Target, an interleukin from the sturgeon *Acipenser oxyrinchus oxyrinchus* (the sequence may be only one domain of it): MSTDIKQLLQCRNPENLEDYYTPEYEPMCEATALRCFSLELDTWLQNYKGENRNQAENHVECFLDTAGYVAEEAQNQSCNKTCEEYDTKKSQQFLHALENFIQESISNK

Starting binder, a nanobody numbered sequentially along its chain: QVQLQESGGGLVQAGGSLRLSCAVSGILVSNSIMYWYRQAPGKQRELVAIITIGGHTLYADSAKGRFTISRDNTKNTVYLQMDNLKPEDTAVYYCNATTLSGFYWGQGTQVTVSS

Here is the predicted structure of the unmutated complex.
């Protein structure tokens, strides 16, 4: 997951002006955050207008596949948030936050 | 109310085919990441397939080349076409939706593959 996000940060998407719900790391909401990141990253890919779209697709798909396993395992966490309760960020800030989230998630395991 | 209703499971001989359906109400499948999971007795639930909002499909290694996830946005329904079934595919199959408002499960449909 983290390696794929580092690669996505090299994929400039200057025409993407959308706001993306961007979870902050909270141990009790890890599954919810991963589901929100998955949904928003899928939207990010649909809005991708940069070069090397096939490369961006491959990294997003790798993330989505891995996140599907992890989010299902974490379903029983005590988290009542929806994705819409998180602040939003633009494309590059969103991807940076996702990378930081993954690093923090790994560090806390 | 969000509802996911699986159907199409049953008993089939090895090498046979089944098509599972997941009829969805209360949300749009076109605005959701849709998943198929399965769980065999005594095993952890495992991912089978994903269809993204953009329509990209992803498969677990056990499903590649044999299973096909698809959706029909006008019927608000997701499908899993399962070909060349093996006894190891015997499980309860669940659909799941991830949306901005929540994470929703169906109740599952049993697939049994006899040798």
């Amino acid at each position: 997951m983290s390696t794929d996000i580092k690669q996505l940060l090299q994929c400039r998407n200057p025409e993407n002006l959308e706001d993306y719900y961007t979870p902050e790391y909270e141990p009790m909401c890890e599954a919810t955050a991963l589901r929100c990141f998955s949904l928003e990253l899928d939207t990010w890919l649909q809005n991708y207008k940069g070069e090397n779209r096939n490369q961006a697709e491959n990294h997003v798909e790798c993330f989505l596949d891995t996140a599907g396993y992890v989010a299902e395992e974490a379903q029983n966490q005590s988290c009542n948030k929806t994705c819409e309760e998180y602040d939003t960020k633009k494309s590059q800030q969103f991807l940076h936050a996702l990378e930081n989230f993954i690093q923090e998630s790994i560090s806390n395991k | 109310q969000v509802q996911l209703q699986e159907s199409g499971g049953g008993l089939v001989q090895a090498g046979g085919s089944l098509r599972l359906s997941c009829a969805v109400s209360g949300i749009l499948v076109s605005n959701s990441i849709m998943y198929w999971y399965r769980q065999a007795p005594g095993k952890q639930r495992e991912l089978v397939a994903i269809i993204t909002i953009g329509g990209h499909t992803l498969y677990a290694d056990s499903a590649k080349g044999r299973f096909t996830i698809s959706r029909d946005n006008t019927k608000n329904t997701v499908y899993l076409q399962m070909d060349n079934l093996k006894p190891e595919d015997t499980a309860v199959y669940y659909c799941n939706a991830t949306t901005l408002s929540g994470f929703y499960w169906g109740q599952g449909t049993q697939v049994t593959v006899s040798s």

Every structure below, and every judgement of better or worse binding, was computed by a structure-prediction model; nothing was measured.

## Mutant 1: F103Y

This substitution, in CDR3 of the starting design, put a tyrosine in place of a phenylalanine. It was a far poorer predicted binder, so the starting design remained the current lead. F103 had packed against the target's R35. With Y103 the model no longer settled on a reliable placement of the nanobody, so there were no new contacts to compare. The two side chains differ only by a hydroxyl group, and one inference is that this spot tolerates the extra polar group poorly.

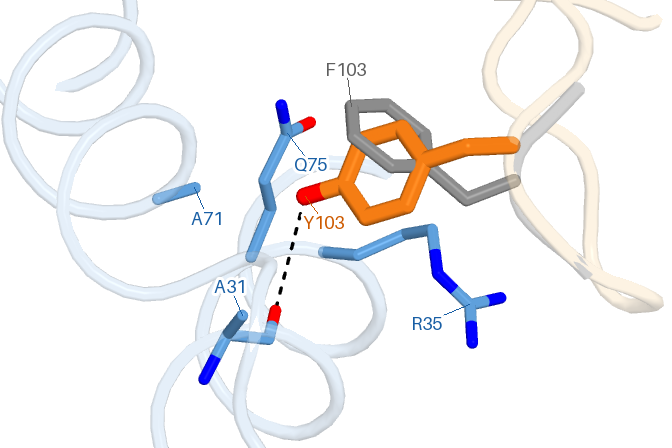
F103Y near the target's A31, R35, A71 and Q75, with the old side chain in gray, the new one in orange and the target's residues in blue. The close-ups each come from a single predicted structure, whose polar contacts are dashed; the text goes by what most predictions agree on, which may be fewer bonds.

## Mutant 2: T52K, L58S and L100I

Three substitutions were made together, two in CDR2 (T52K and L58S) and one in CDR3 (L100I). Predicted affinity was much lower, and none of them was kept. In the current lead, T52 packed on the target's D42 and L58 on its E61. L100 reached Y21, L39, C83 and E84 of the target and shared a backbone-to-backbone H-bond with C83. The mutant gave no trustworthy binding pose. Serine is smaller and more polar than leucine, which may have cost packing at position 58, but the three changes cannot be separated here.

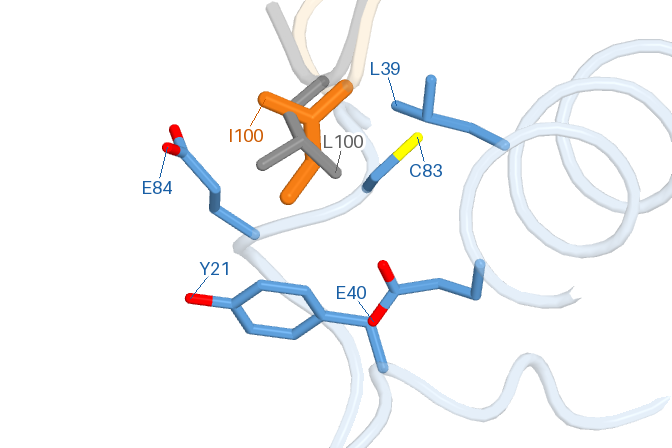
L100I, laid onto the earlier design's pose, near the target's Y21, L39, E40, C83 and E84.

## Mutant 3: T98P

Here a proline replaced T98 in CDR3. The mutant came out far behind in the prediction, and the current lead stayed as it was. T98 had packed on the target's R35, close to where F103 also sat. The model could not place the P98 version with confidence, so the loss cannot be traced to a particular contact. Proline is rigid and lacks a backbone N-H, so it may have disturbed the shape of the loop.

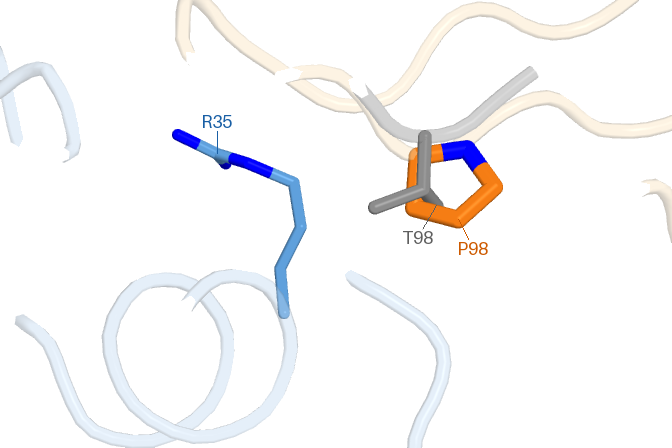
T98P near the target's R35.

## Mutant 4: I53N

I53, in CDR2, was exchanged for asparagine. This was a better predicted binder than the starting design, and it became the current lead. I53 had packed on the target's L39, while its backbone made an H-bond to D42. N53 still packed on L39, added packing on D42, and formed H-bonds to D42 and T43. Nearby, T52 and the backbone of G54 each gained an H-bond to D42. A likely reason is that a polar side chain suits the polar D42 and T43 better than a purely oily one does.

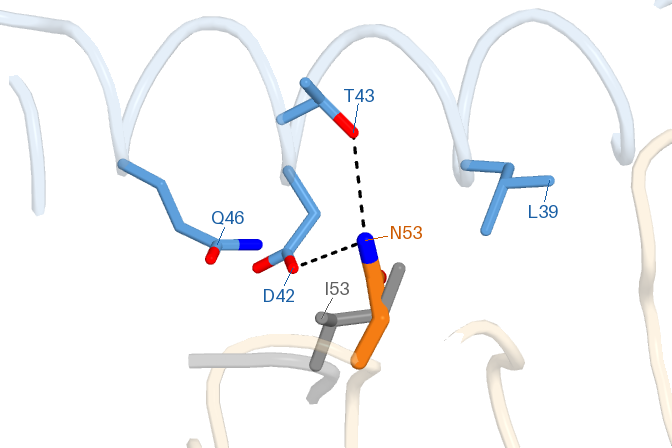
I53N near the target's L39, D42, T43 and Q46.

## Mutant 5: N53K

The same CDR2 position changed again, from asparagine to lysine. The substitution was predicted to strengthen binding further, and K53 was carried forward. N53 had packed on L39 and D42 and formed H-bonds to D42 and T43. K53 kept the packing and the H-bond to T43, its side chain added an H-bond to the backbone of L39, and its own backbone bonded to D42. The H-bonds from T52 and G54 to D42 disappeared, as did the packing of H56 on E57, while Y37 gained an H-bond to the target's R35. Lysine's positive charge beside the acidic D42 probably helped.

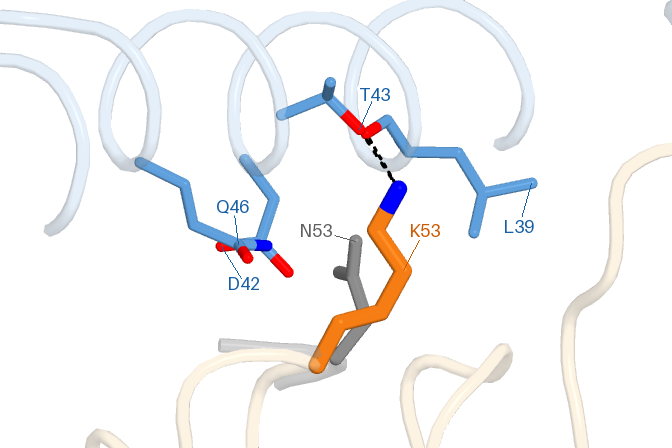
N53K near the target's L39, D42, T43 and Q46.

## Mutant 6: K53V, L58F and L100E

This mutant combined two CDR2 substitutions, K53V and L58F, with L100E in CDR3. It was predicted to bind far more weakly than the current lead, which was retained. V53 kept only the backbone H-bond to D42. F58 packed on the target's E57 and E61, where L58 had packed on E61 and L64. E100 kept packing on L39 alone and lay near E84, a residue of the same charge. The whole pose shifted, and Y37 lost its contacts with R35 and E72. The repulsion between E100 and E84 is a plausible contributor, but the trial does not isolate it.

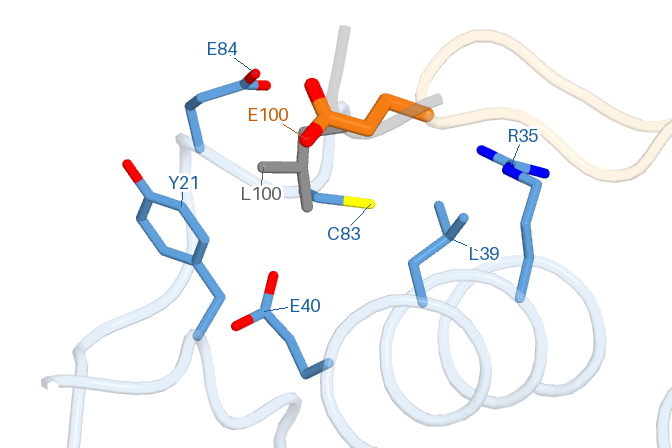
L100E near the target's Y21, R35, L39, E40, C83 and E84.

## Mutant 7: K53S, T98E and L100M

One CDR2 substitution, K53S, was joined by two in CDR3, T98E and L100M. The current lead stayed in place, because predicted affinity fell by a wide margin. K53 had been bonding and packing around L39, D42 and T43, and L100 was still packed on Y21, L39, C83 and E84. T98 by now both packed on and H-bonded to the target's R35. On charge alone, a glutamate facing R35 might have looked attractive, yet the model found no dependable pose. Which of the three changes did the damage is unknown.

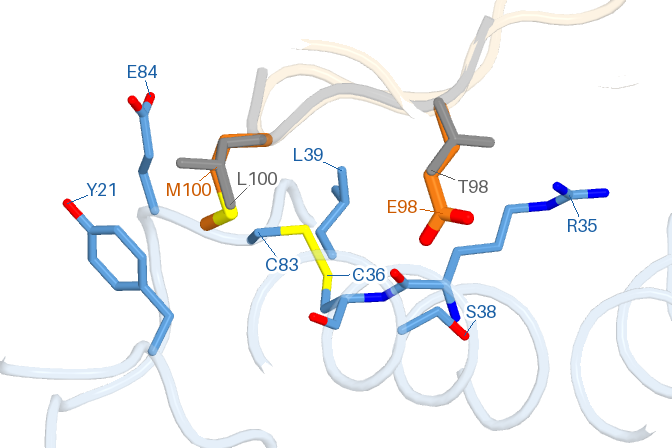
T98E and L100M, laid onto the earlier design's pose, near the target's Y21, R35, C36, S38, L39, C83 and E84.

## Mutant 8: I33L

I33, in CDR1, became leucine, a side chain of the same size with a different branching. The prediction could hardly tell this mutant from the current lead, and the substitution was not adopted. I33 had packed on the target's S38 and L39; L33 did the same and also touched D42. Elsewhere, K53 lost its H-bond to the backbone of L39, T98 lost its H-bond to R35, and L47 no longer packed on Y69, while F103 gained packing on C36. These gains and losses seem roughly to have cancelled.

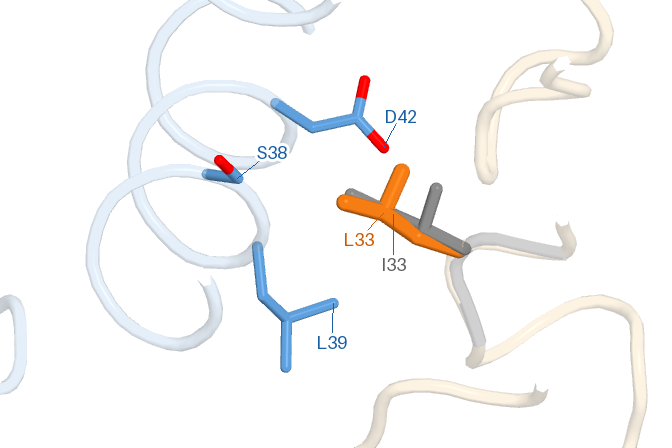
I33L near the target's S38, L39 and D42.

## Mutant 9: H56R

Arginine took the place of H56 in CDR2. The result was a much poorer predicted binder, and H56 was retained. In the current lead, H56 made an H-bond to the target's E57. A positively charged arginine next to that glutamate might have been expected to do well, but the model reached no confident placement. The contacts do not explain why; arginine's greater length may simply not have fitted.

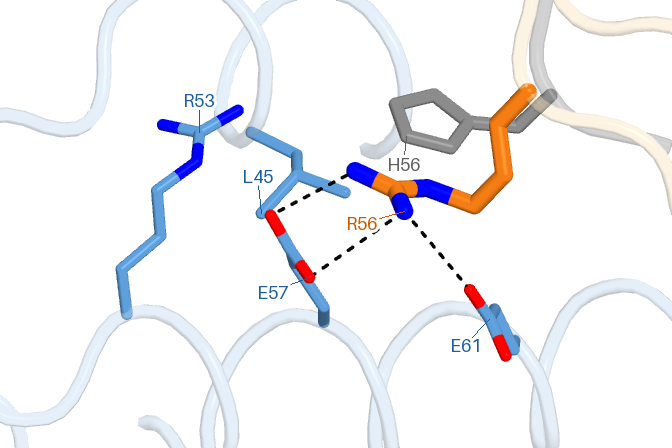
H56R near the target's L45, R53, E57 and E61.

## Mutant 10: T52S, G54L and N96I

Two CDR2 substitutions, T52S and G54L, were tested alongside N96I in CDR3. This mutant fell far behind the current lead in the prediction, and nothing was carried over. T52 had packed on the target's D42, while G54 made only slight contact with D42 and Q46, and N96 only slight contact with R35. No reliable pose emerged. G54L and N96I both placed oily side chains near charged or polar target residues, which may have been unfavorable, though the blame cannot be divided.

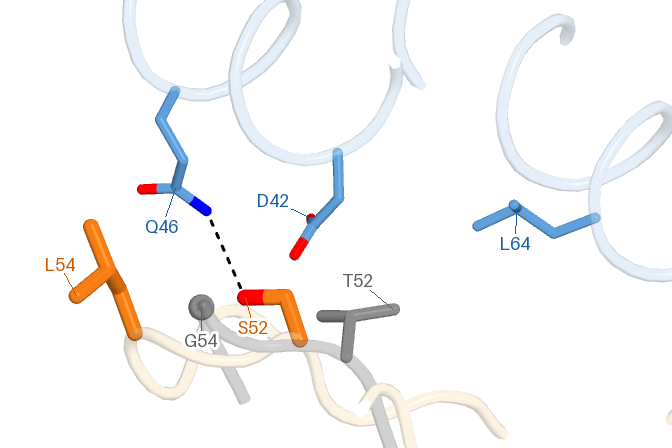
T52S and G54L near the target's D42, Q46 and L64.

## Mutant 11: L58N

L58, in CDR2, was replaced on its own by asparagine. The substitution was predicted to weaken binding, though less severely than many others, and L58 stayed. L58 had packed on the target's E61 and L64. N58 gave up both contacts and instead packed on and H-bonded to D65, while K53 lost its H-bond to the backbone of L39. The new polar bond apparently did not repay the lost oily contact with L64.

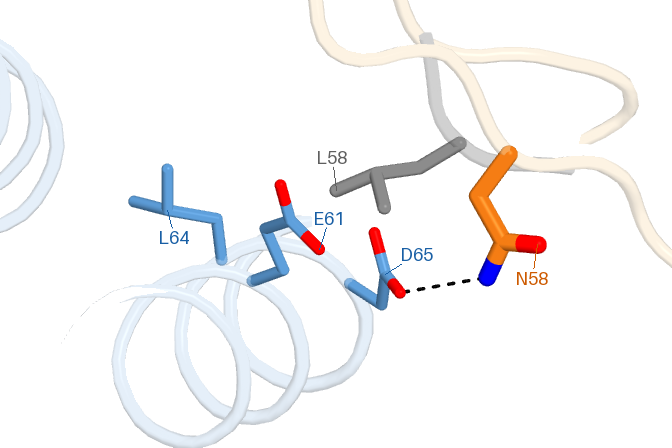
L58N near the target's E61, L64 and D65.

## Mutant 12: F103T

At position 103 in CDR3, threonine replaced phenylalanine. Predicted affinity was far lower, and F103 remained in the current lead. F103 had packed on the target's T32, R35 and C83, whereas T103 only grazed R35. The H-bonds from Y37 and T98 to R35 also went, along with the packing of R45 on E72. Threonine is much smaller and has no aromatic ring, so it probably left this part of the interface underfilled.

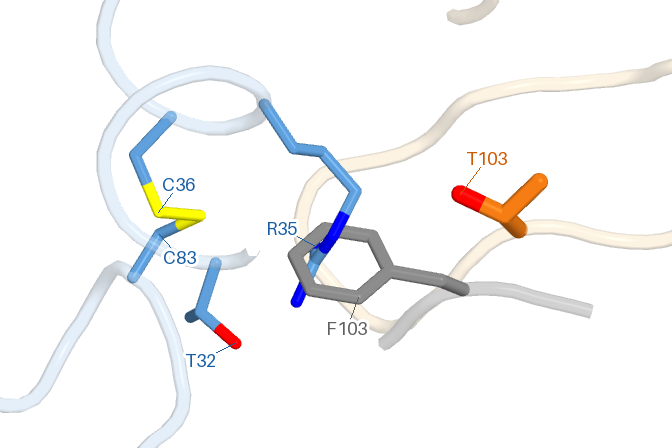
F103T near the target's T32, R35, C36 and C83.

## Mutant 13: L100F

L100, near the middle of CDR3's contact surface, was changed to phenylalanine. The mutant was predicted to bind much more weakly, and the current lead was unchanged. F100 still packed on the target's Y21, L39 and C83 and added E40, but it lost E84 and the backbone-to-backbone H-bond with C83. Its backbone bonded to R35 instead. Y37 lost its H-bond to R35 and its packing on E72. The larger ring was probably too bulky for the space leucine had filled.

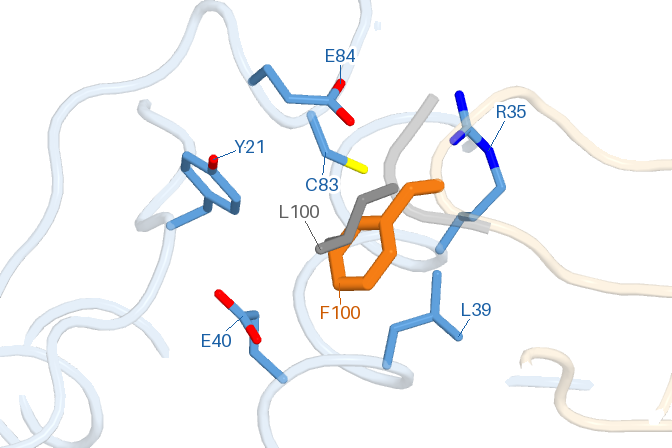
L100F near the target's Y21, R35, L39, E40, C83 and E84.

## Mutant 14: K53V, H56F and S101D

K53V and H56F in CDR2 were combined with S101D in CDR3. The current lead held, as this version was a far poorer predicted binder. K53 had supplied H-bonds to T43 and the backbone of L39, and H56 an H-bond to E57. S101 had made only faint contact with T82 and E84. The model gave no confident pose for the mutant. Valine and phenylalanine cannot form the side-chain H-bonds that lysine and histidine had made, which may be part of the answer, but the effects are not separable.

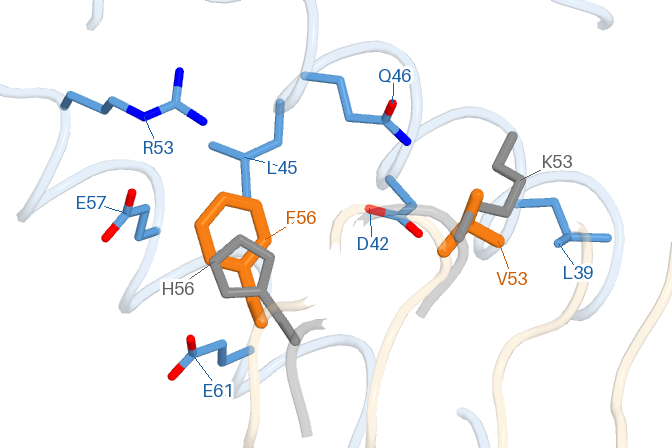
K53V and H56F near the target's L39, D42, L45, Q46, R53, E57 and E61.

## Mutant 15: L58F

This time L58 alone became phenylalanine. In the prediction the mutant came out far behind, and it was set aside. F58 still packed on the target's E61 but lost L64. The change was felt well beyond CDR2: Y37 lost its H-bonds to R35 and the backbone of G68, and its packing on E72. T99 and L100 made new backbone H-bonds to R35, without rescuing the result. The likeliest reason is size, with the ring too large to sit where leucine had.

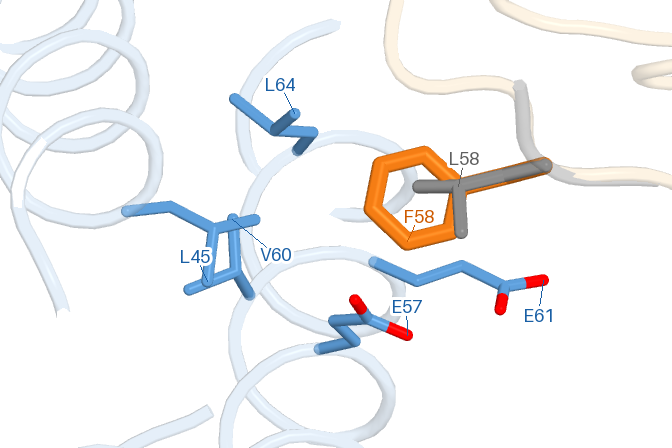
L58F near the target's L45, E57, V60, E61 and L64, with the old binder laid onto the new pose.

## Mutant 16: I33L, T57P and L58V

I33L in CDR1 was combined with T57P and L58V in CDR2. The trio was predicted to strengthen binding, and all three substitutions entered the current lead. L33 packed on the target's S38, L39 and D42. P57 lightly touched E61, where T57 had made no steady contact. V58 kept the packing on E61 but not on L64, which I50 now covered. K53 lost its H-bond to the backbone of L39, and T98 its H-bond to R35. I33L alone had changed little, so the gain probably came from T57P, L58V or the combination; no mutant tells them apart.

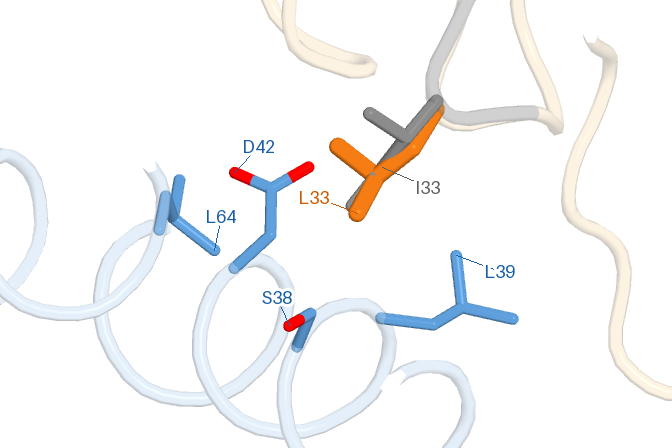
I33L near the target's S38, L39, D42 and L64.

## Mutant 17: Y35N

The CDR1 residue Y35 was replaced by asparagine. Predicted binding was far weaker, and Y35 was kept. This was a large effect for a residue that had only brushed the target's R35 and S38. N35 had no steady contact at all, and the neighboring Y37 lost its H-bond to R35 and its packing on G68. Y35 may matter mainly as a bulky aromatic support for its surroundings, a role that the smaller asparagine could not fill.

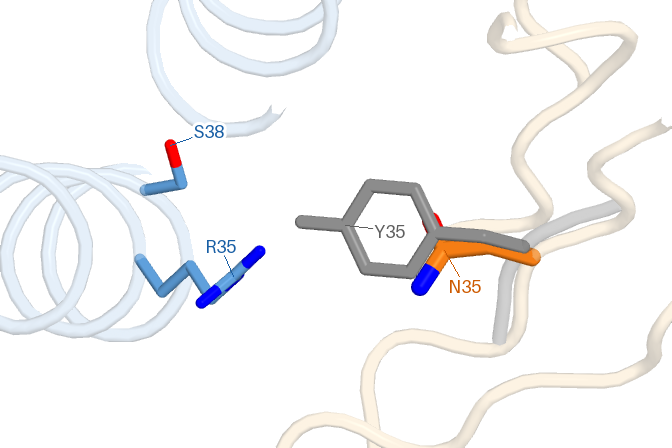
Y35N near the target's R35 and S38.

## Mutant 18: K53E, T99A and L100I

K53E in CDR2 was tested together with T99A and L100I in CDR3. The mutant was a poorer predicted binder, by a moderate margin, and the current lead stood. E53 kept its H-bond to T43 and its backbone H-bond to D42, and added one to Q46, but its negative charge now lay close to that of D42. I100 lost packing on C83 while keeping the backbone bonding there, and A99 touched the target as lightly as T99 had. Repulsion between E53 and D42 is the plainest candidate, though not an isolated one.

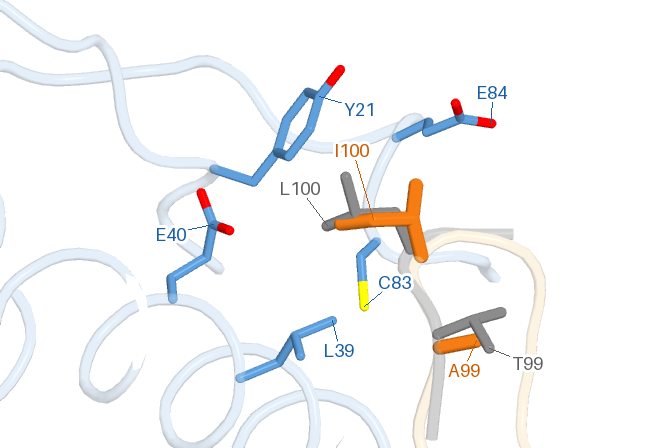
T99A and L100I near the target's Y21, L39, E40, C83 and E84.

## Mutant 19: F103R

Arginine was placed at position 103 in CDR3. The current lead was again retained, since predicted affinity dropped sharply. F103 had packed on the target's T32, R35, C36 and C83; R103 kept only R35. Y37 also lost its H-bond to R35 and its packing on G68. Arginine carries the same positive charge as the target's R35, so the swap probably exchanged good packing for repulsion.

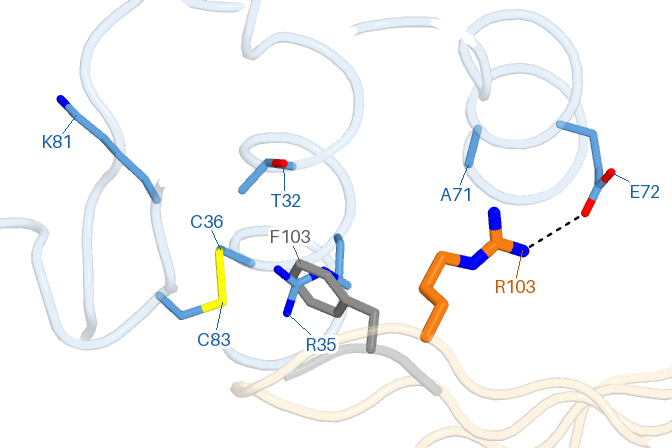
F103R near the target's T32, R35, C36, A71, E72, K81 and C83.

## The overall best

The best design was the one reached with I33L, T57P and L58V on top of K53. It differs from the start by I33L, I53K, T57P and L58V, and is predicted to bind far better than the starting design: QVQLQESGGGLVQAGGSLRLSCAVSGILVSNSLMYWYRQAPGKQRELVAIITKGGHPVYADSAKGRFTISRDNTKNTVYLQMDNLKPEDTAVYYCNATTLSGFYWGQGTQVTVSS

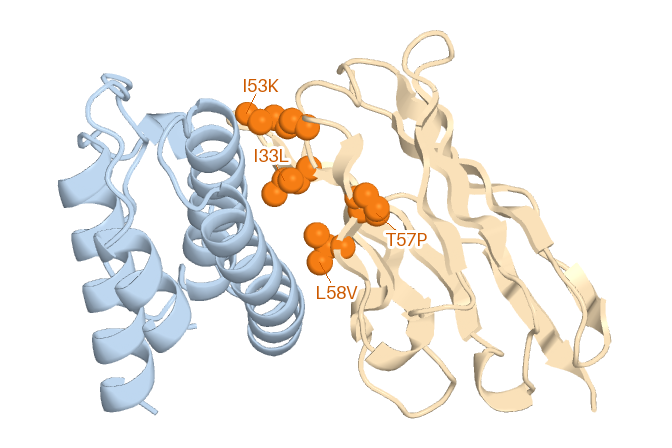
The whole final complex, with the target in pale blue, the binder in pale orange and the side chains that differ from the start as orange spheres.

## What this target wants from a binder

The predictions favor a binder that combines oily packing with well-placed polar and positive groups. In CDR3, position 103 favors phenylalanine, packed among the target's T32, R35, C36 and C83; tyrosine, threonine and arginine each did far worse alone. Position 100 favors leucine, set among Y21, L39, C83 and E84. Phenylalanine alone was strongly disfavored there, while isoleucine, methionine and glutamate appeared only in losing combinations. T98, beside R35, is best not replaced by proline.

In CDR2, position 53 favors a side chain that can H-bond near D42 and T43, ideally a positive one: asparagine improved on isoleucine, and lysine on asparagine. Glutamate, valine and serine there came only in mutants that lost. Position 58 favors a modest oily side chain. Leucine served well and valine was part of a winning trio, whereas asparagine and, more severely, phenylalanine did worse alone. H56 is better not changed to arginine, for reasons that remain unclear.

In CDR1, isoleucine and leucine look nearly interchangeable at position 33, and Y35 deserves keeping despite its slight contact. The framework also takes part: Y37 bonds to R35 and the backbone of G68, and R45 forms a salt bridge with E72. Neither was varied, but Y37 lost contacts in many of the weaker mutants.

Above all, the predictions advise against negative charge near D42 or E84, positive charge at position 103 beside R35, and large rings where leucine or valine already fits.